Minibinder design against the GatB YqeY domain-containing protein of Lactobacillaceae

The target was the GatB YqeY domain-containing protein from Lactobacillaceae, and the binder was a minibinder of 72 residues.

Target sequence: MSLLDNLNQDMKTAMKAKDKPTLSVVRMLKSAVMNEQINLGHDLTEDEEIAVLSRELKQRKDSVAEFEKGDRDDLATQTKAEIKVVEKYMPAQLSDDDVKQIVTDTVKDLGAESMADFGKVMGAVMPKLKGQADGKLVNQTVKDLLK

Starting binder sequence: SRRRRRMRRGLRPIGRRLRALLRRFPGDRKLRLVFKLYRSVRSDYENGLLPFDDFLSYADQFDRAFTEYERQ

Structure prediction before any mutation:
Amino acid sequence: MSLLDNLNQDMKTAMKAKDKPTLSVVRMLKSAVMNEQINLGHDLTEDEEIAVLSRELKQRKDSVAEFEKGDRDDLATQTKAEIKVVEKYMPAQLSDDDVKQIVTDTVKDLGAESMADFGKVMGAVMPKLKGQADGKLVNQTVKDLLK
Amino acid sequence: SRRRRRMRRGLRPIGRRLRALLRRFPGDRKLRLVFKLYRSVRSDYENGLLPFDDFLSYADQFDRAFTEYERQ
């Protein structure tokens, strides 16, 4: 079942439940997916779906930081609730230990020894994680291993 | 409402252009996808679920997609 199919179903559910906050977010996610489909000219692959969701999540996380900086805790709280809705559609998240293991294995496989290899390690590890790990956690884990 | 009327007026020509392109390119995969997406947008409009800002974004994307075909 595609992401777009799930979003269409959840729009109907939220509308019937009169859950306006959820309906608003799901409509925004549907719009992002459909715009990307038009741009690419095909239905999204799973990796492309994850990329759309990751962008939507990042935009909202950035907005929370700006709202908190600007003393708009009301908007920050509202946006955090939206983040919870978006996260529902993300793939199952890997534990910190799982991320560390994948990074460690990748460093070993590449023979990476120092921060000069950072870009090579990141390029190899990111496809293995496919939206299942926070980019900050991955970045820090790679840095910690390469020092 | 004013915004709802504007959406209706915008969706009509999008539908006409799309159907004209489908007659010229009957089996084109991208146009079939765009038509599927247009029907989804139309359904959201009819059900009162289409926000105005989303309509503006869709209209721009449809226009760009159609322009590429219309140049052929």
């Amino acid at each position: 079942m595609s992401l777009l199919d799930n979003l269409n179903q959840d729009m109907k559910t939220a509308m019937k439940a009169k859950d306006k906050p959820t309906l608003s977010v799901v409509r925004m996610l549907k719009s992002a997916v459909m715009n990307e489909q038009i741009n690419l000219g095909h239905d999204l692959t799973e990796d492309e779906e994850i990329a759309v969701l990751s962008r939507e999540l990042k935009q909202r996380k950035d907005s929370v930081a700006e709202f908190e900086k600007g003393d708009r805790d009301d908007l920050a709280t509202q946006t955090k609730a939206e983040i919870k809705v978006v996260e529902k559609y993300m793939p199952a998240q890997l534990s910190d230990d799982d991320v560390k293991q994948i990074v460690t294995d990748t460093v070993k496989d590449l023979g990476a020894e120092s921060m000069a290899d950072f870009g090579k390690v990141m390029g190899a590890v990111m496809p293995k994680l496919k939206g299942q790990a926070d980019g900050k956690l991955v970045n820090q884990t790679v840095k910690d291993l390469l020092k | 409402s004013r915004r709802r009327r504007r959406m209706r007026r915008g969706l009509r020509p999008i539908g006409r252009r799309l159907r004209a392109l489908l007659r010229r390119f009957p089996g084109d995969r991208k146009l079939r996808l765009v038509f599927k997406l247009y029907r989804s947008v139309r359904s959201d409009y009819e059900n009162g679920l289409l926000p105005f800002d989303d309509f503006l974004s869709y209209a721009d994307q449809f226009d760009r997609a159609f322009t590429e075909y219309e140049r052929q």

Every structure and every outcome described here was computed, and none was measured in the laboratory.

The first design was the starting binder carrying V34Y, which was predicted to bind the target far better than the starting binder did. It became the current lead. Position 34 lies on the binder's helix 2. V34 had made no lasting contact with the target, whereas Y34 packed against the target's I38. A likely reason is that the larger aromatic ring offered a nonpolar surface that valine was too small to provide. Other contacts shifted as well: the binder's R29 gained a hydrogen bond to the backbone of the target's G41, L33 reached I38, and D54 formed a salt bridge with the target's R27. In exchange, S57 lost its hydrogen bond to the target's N35, and L37 and L49 each gave up a packing contact.

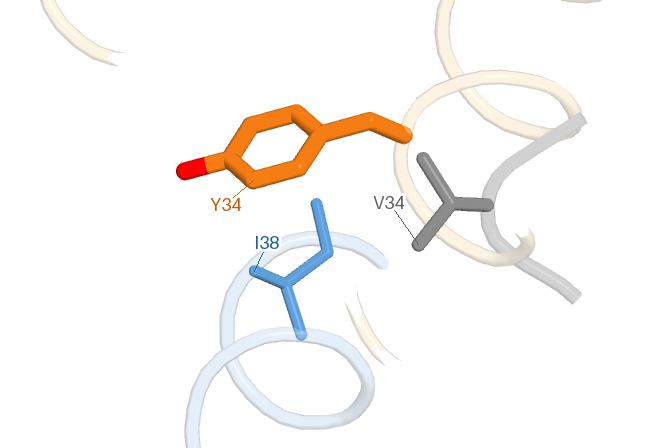
Close-up of V34Y, with the old side chain in gray, the new one in orange and the target's I38 in blue. Each close-up shows one of several predicted models, with close polar atoms joined by dashes; the description keeps to bonds found in a majority of the models.

Next came the pair L50Y and Q61D, modelled as a large regression from the current lead, which therefore stayed as it was. L50 sits in the loop between helices 2 and 3, where it had packed on the target's R27. Q61 is on helix 3, where it had formed a hydrogen bond to the target's N35. With both mutations in place, the model no longer settled on a reliable arrangement of the two proteins, so the new contacts could not be read. One possible reason is that aspartate, shorter than glutamine and negatively charged, was a poor replacement beside N35. The two mutations were made together, though, and the loss cannot be assigned to either.

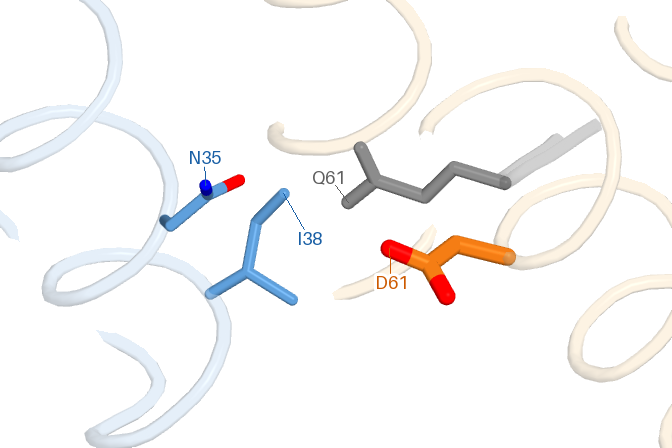
Close-up of Q61D, with the target's N35 and I38 drawn.

With L33Q and N47Q, the predicted affinity of the binder for the target rose, and this design became the current lead. Both positions are on helix 2. L33 had packed on the target's Q37, I38, G41 and H42. Q33 kept all of those contacts and added hydrogen bonds to the target's Q37 and D43. N47 had made no lasting contact, and Q47 only grazed the target's K12. Nearby, the binder's R29 now packed on G41 and its K30 on N39, while Y58 lost a hydrogen bond to the target's S31. The polar side chain at position 33 probably suited this stretch because it could pair with polar neighbors that leucine could only touch. The design by itself did not show how much each mutation contributed.

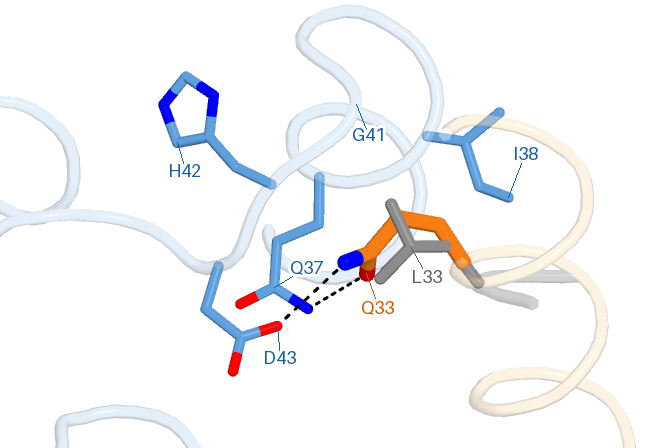
Close-up of L33Q, with the target's Q37, I38, G41, H42 and D43 drawn.

The following design was the current lead carrying A20R, which was predicted to bind about as well as the lead. It was not carried forward. Position 20 is on helix 1, and neither the small alanine nor the long, charged arginine made a lasting contact with the target. That fits the unchanged prediction: a side chain that does not meet the target has little direct way to alter binding, even when its size and charge change this much.

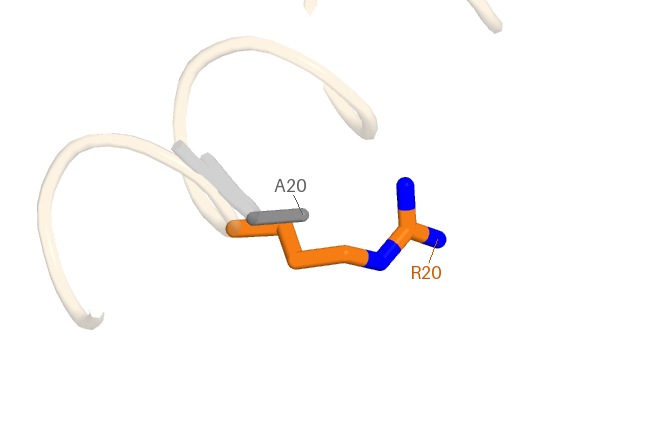
Close-up of A20R, where no target residue is close enough to be drawn.

Then came D53E, computed to be about level with the current lead, which was kept. Position 53 is near the start of helix 3. D53 made no steady contact with the target, and neither did E53. The mutation preserved the negative charge and lengthened the side chain slightly, but the extra length did not bring it to the target. As with A20R, the position appeared to lie outside the interface.

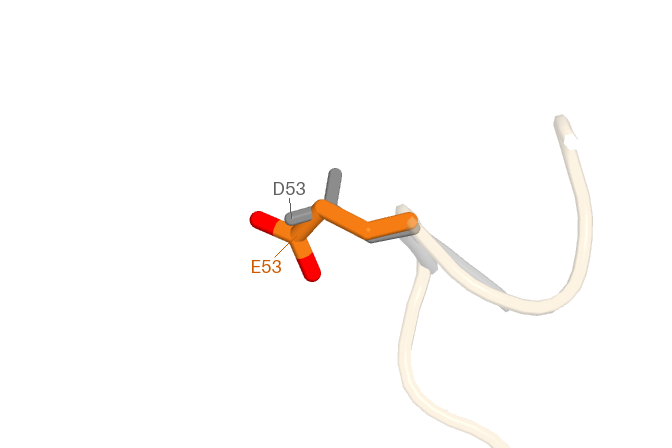
Close-up of D53E, where no target residue is close enough to be drawn.

With R29I and L37R, the predicted affinity fell sharply, and the current lead stayed in place. Both residues are on helix 2. R29 had packed on the target's G41, and I29 did the same. L37 had packed on the target's M34 and I38. R37 still touched both, packed on N35 as well, and gained hydrogen bonds to N35 and to the backbone of M34. On a count of contacts the new design looked richer, yet it was predicted to be much worse. A plausible reason is that R37 placed a positive charge against the nonpolar side chains of M34 and I38. R29I changed at the same time, so the blame could not be divided.

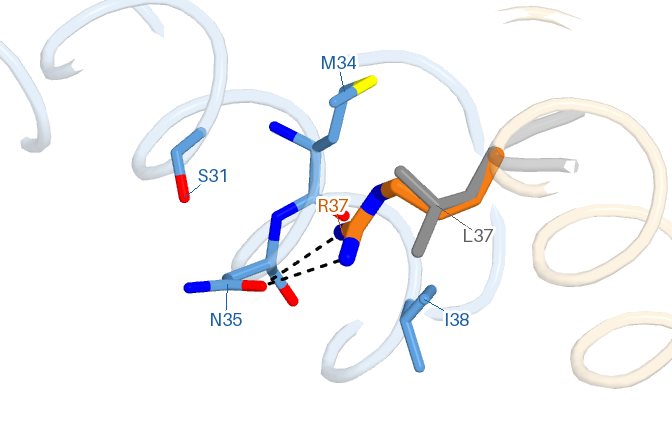
Close-up of L37R, with the target's S31, M34, N35 and I38 drawn.

The next design was the current lead carrying D44N and L49F, which was predicted to bind far worse than the lead and was set aside. D44, on helix 2, had formed a salt bridge with the target's K30. L49, in the loop that follows, had packed on the target's M15, and its backbone had made a hydrogen bond to the target's R27. The model gave no trustworthy placement for the new side chains. Asparagine is close to aspartate in size but carries no charge, so it could not form a salt bridge with K30, and that loss may have mattered. L49F changed a second contact at the same time, which left the cause open.

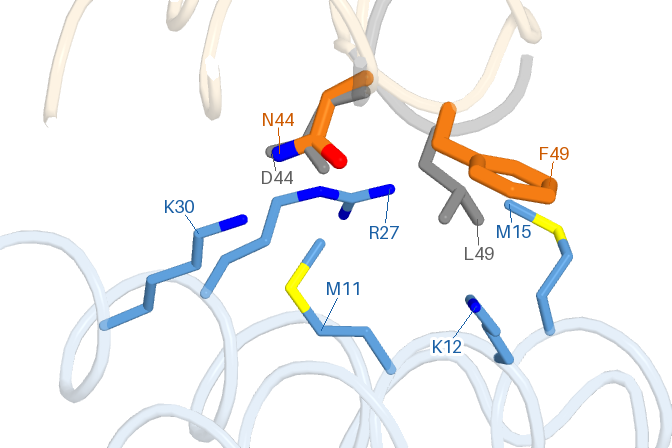
Close-up of D44N and L49F laid onto the earlier design's pose, with the target's M11, K12, M15, R27 and K30 drawn.

D44Y followed as a single mutation, and it too was modelled as a large regression from the current lead, which was retained. It replaced the same salt-bridging aspartate with a bulky, neutral aromatic residue, and again the model found no dependable pose. Here nothing else had changed, so the predicted loss belonged to position 44 alone. The simplest inference is that the negative charge facing the target's K30 was important, although tyrosine's greater size may also have interfered.

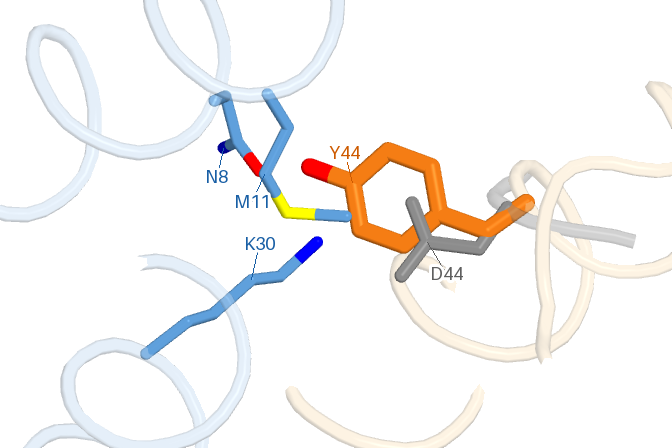
Close-up of D44Y laid onto the earlier design's pose, with the target's N8, M11 and K30 drawn.

With Y58F, the predicted affinity stayed about where it was, and the current lead did not change. Position 58 is on helix 3. In the lead, Y58 made only a marginal contact with the target's S31, and F58 did the same. The two side chains differ by a single hydroxyl group, so the result suggests that this hydroxyl added little to binding in the lead.

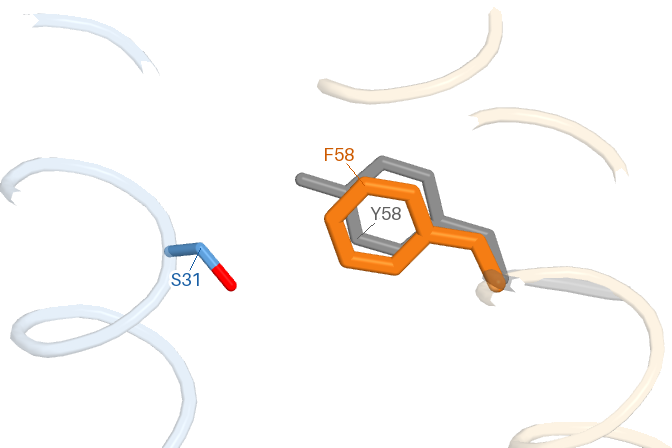
Close-up of Y58F, with the target's S31 drawn.

The current lead carrying Q61H came next, and it was predicted to match the lead closely, without replacing it. On helix 3, Q61 had formed a hydrogen bond to the target's N35, while H61 merely brushed against that residue. Several contacts appeared elsewhere: the binder's L49 packed on the target's K12, L50 packed on R27, and Y58 formed a hydrogen bond to S31. These may have offset the lost hydrogen bond, which in any case did not seem essential.

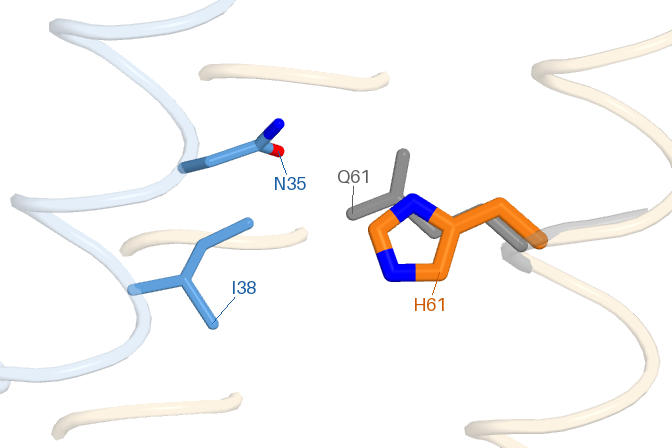
Close-up of Q61H, with the target's N35 and I38 drawn.

Next was the pair R29H and P51Q, computed as no real change from the current lead, which was kept. On helix 2, H29 packed on the target's G41 just as R29 had. In the loop before helix 3, P51 had packed on the target's R27, and Q51 kept that contact while adding a hydrogen bond to R27. Histidine is smaller than arginine but still polar, which may be why it was tolerated at position 29. The added hydrogen bond at position 51 brought no visible gain in the prediction.

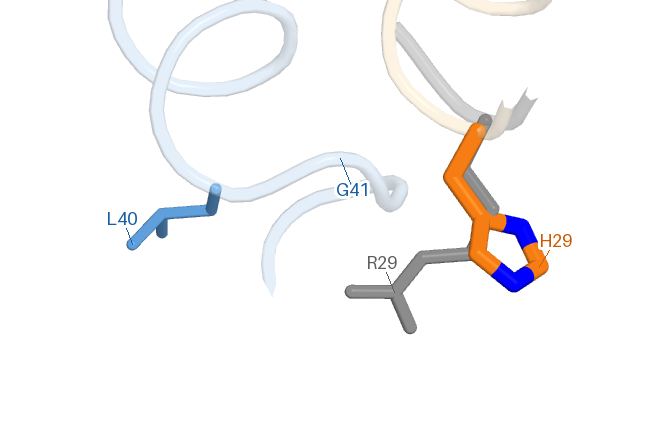
Close-up of R29H, with the target's L40 and G41 drawn.

With S40E, the predicted affinity again held about steady, and the current lead remained. S40, on helix 2, had formed a hydrogen bond to the target's K30 and packed on its M34. E40 kept the packing on M34, made a salt bridge with K30 and gained a hydrogen bond to the target's N8. The design looked better on paper but was not predicted to bind better. One possible reason is that the binder's D44 already supplied a negative charge to the same lysine, leaving less for a second one to add.

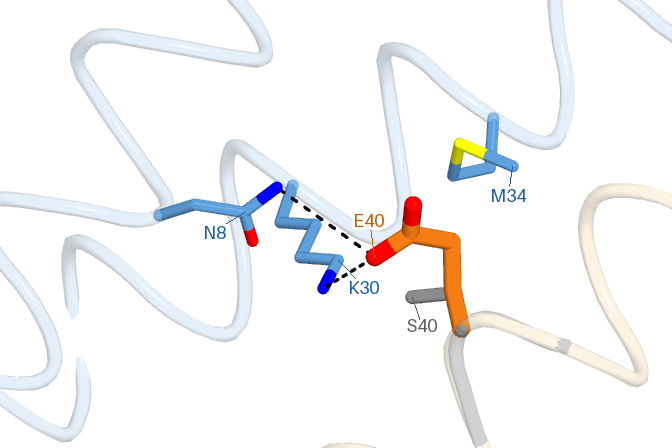
Close-up of S40E, with the target's N8, K30 and M34 drawn.

The next design was the current lead carrying Q47N, which was predicted to bind about as well as the lead, so the lead was kept. This mutation restored the asparagine that the starting binder had at position 47 of helix 2. The slight contact between Q47 and the target's K12 disappeared, with no clear cost. The result also helped to separate the earlier pair L33Q and N47Q: since Q33 did about as well with either residue at 47, the predicted gain came mainly from L33Q.

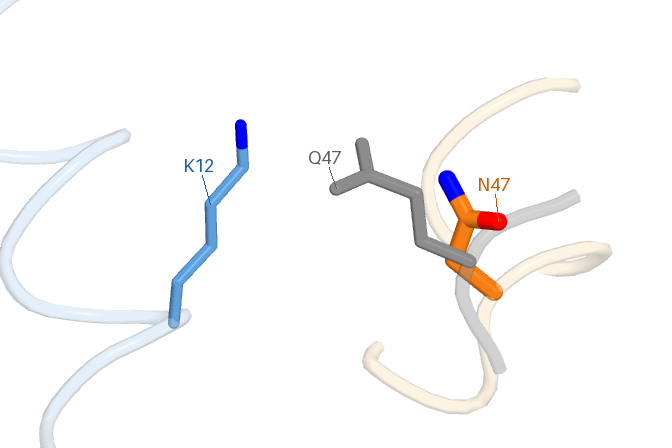
Close-up of Q47N, with the target's K12 drawn.

R29I was then combined with Q61M, and the pair was modelled as a large regression from the current lead, which stayed as it was. I29 packed on the target's G41, as R29 had. M61 lost the hydrogen bond to the target's N35 and kept only a faint contact there, while Y58 gained a hydrogen bond to S31. These contacts do not explain so large a drop, since Q61H had lost the same hydrogen bond without harm. Both mutations replaced a polar side chain with a nonpolar one, which may be relevant, but neither was tested alone.

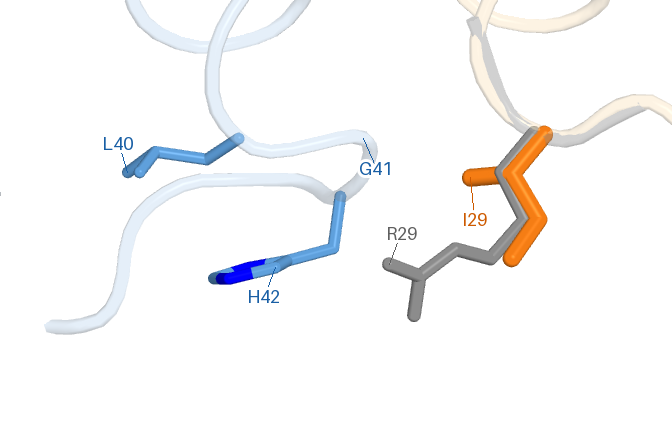
Close-up of R29I, with the target's L40, G41 and H42 drawn.

With K30R, the predicted affinity was about the same as before, and the current lead was retained. The binder's K30, on helix 2, had packed on the target's N39. R30 packed on I38 instead and formed a hydrogen bond to the backbone of I38. Both side chains are long and positively charged, and keeping those features was apparently enough to preserve binding even though the contacts moved.

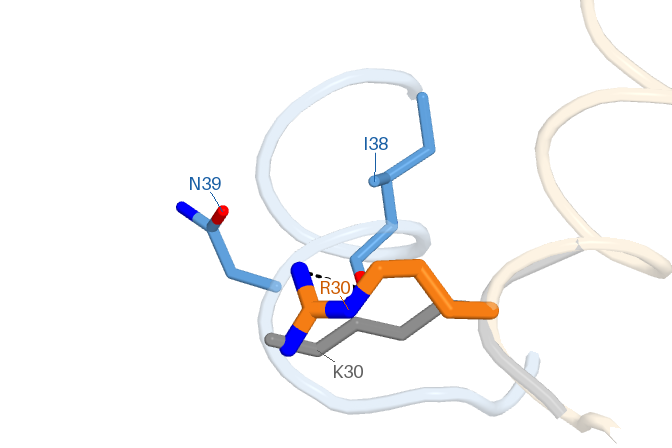
Close-up of K30R, with the target's I38 and N39 drawn.

The current lead carrying R29F and K30E was predicted to bind far worse than the lead, and it was dropped. These are neighboring positions on helix 2, where R29 had packed on the target's G41 and the binder's K30 on N39. The model could not place the new side chains with any confidence. Together the mutations removed two positive charges and introduced a negative one, close to the target's own acidic D43. Repulsion is a reasonable suspicion, but the effects of the two mutations could not be separated.

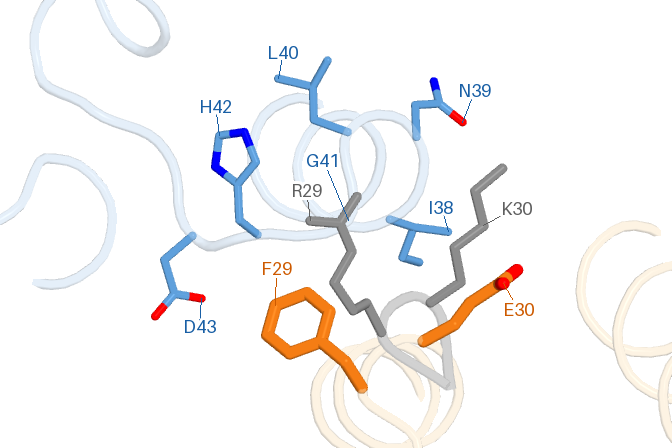
Close-up of R29F and K30E, with the target's I38, N39, L40, G41, H42 and D43 drawn.

D54E was next, predicted to be about even with the current lead, which did not change. In the lead, D54 on helix 3 only just touched the target's R27. The longer E54 packed on R27 and formed a salt bridge with it. Further contacts appeared around it, with L49 packing on the target's K12, L50 packing on R27, and Y58 making a hydrogen bond to S31. The contacts do not show why all this produced no predicted gain.

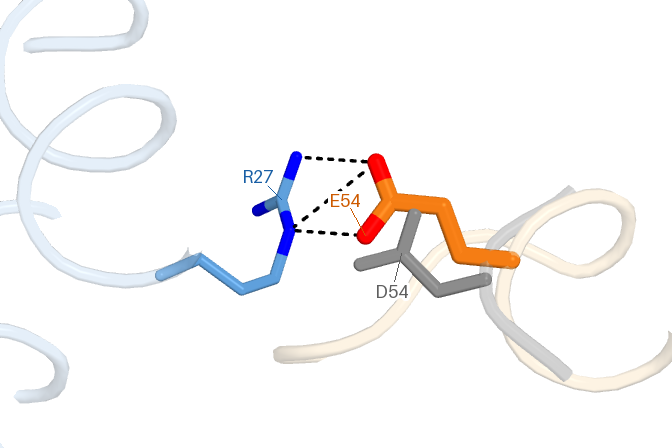
Close-up of D54E, with the target's R27 drawn.

With L37V, the predicted affinity stayed roughly level, and the current lead was kept. V37, on helix 2, packed on the target's M34 and I38 just as L37 had. Y58 gained packing on M34, while S40 lost its own. Valine is smaller than leucine but equally nonpolar, which probably explains why it was accepted here.

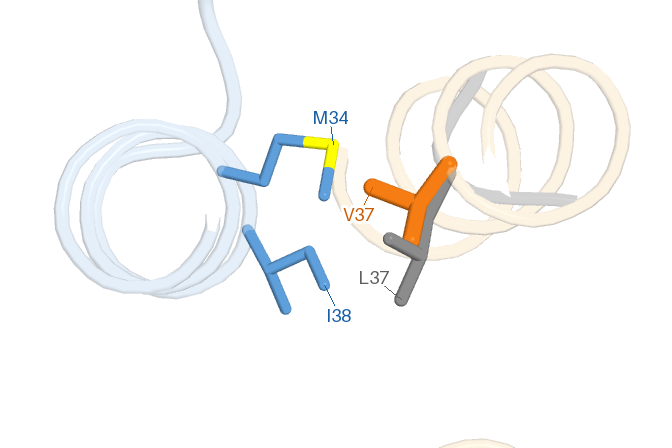
Close-up of L37V, with the target's M34 and I38 drawn.

The best design overall was therefore the starting binder with V34Y, L33Q and N47Q, and it was predicted to bind far better than the starting binder.

Final binder sequence: SRRRRRMRRGLRPIGRRLRALLRRFPGDRKLRQYFKLYRSVRSDYEQGLLPFDDFLSYADQFDRAFTEYERQ

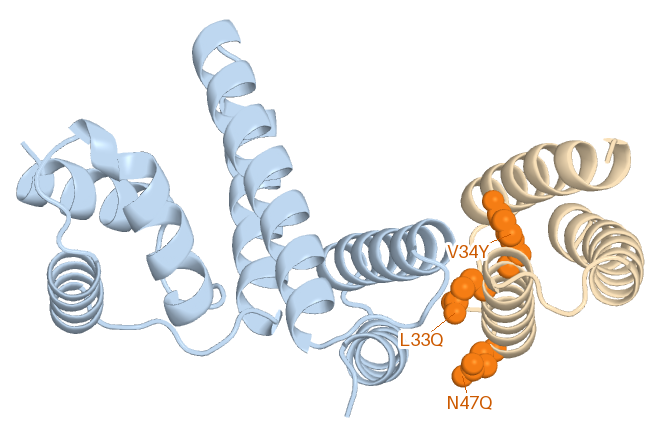
The whole final complex, with the target in pale blue, the binder in pale orange and the side chains that differ from the start shown as orange spheres.

The predictions favor a binder whose helix 2 carries most of the interface, supported by the loop after it and by helix 3. Position 34 wants a large aromatic side chain against the target's I38, and V34Y gave the clearest single gain. Position 33 wants a polar side chain that can pair with the target's Q37 and D43 while still packing on the residues around them. Position 37 wants a modest nonpolar side chain against M34 and I38: leucine and valine served equally well, while arginine appeared only in a design that failed badly alongside R29I.

Charge needs care. Position 44 should stay aspartate, because its salt bridge with the target's K30 was lost in both designs that changed it, and D44Y was harmful by itself. Position 30 accepted lysine or arginine, and glutamate there is best avoided, though it was tried only together with R29F. Position 29 accepted arginine or histidine. Isoleucine and phenylalanine occurred there only in designs predicted to be much worse, always with a second mutation, so they are suspect rather than proven faults. At position 61, glutamine and histidine were both accepted, while aspartate and methionine remain doubtful for the same reason.

Some positions offered little to gain. Positions 20 and 53 did not reach the target, and changes at 40, 47, 54 and 58 left the prediction about level. S40E and D54E also carry a wider lesson: an added salt bridge or hydrogen bond in a model does not guarantee stronger predicted binding. For this target, the predictions favor filling the nonpolar patch around I38, matching the polar groups beside it, and leaving the D44 salt bridge intact.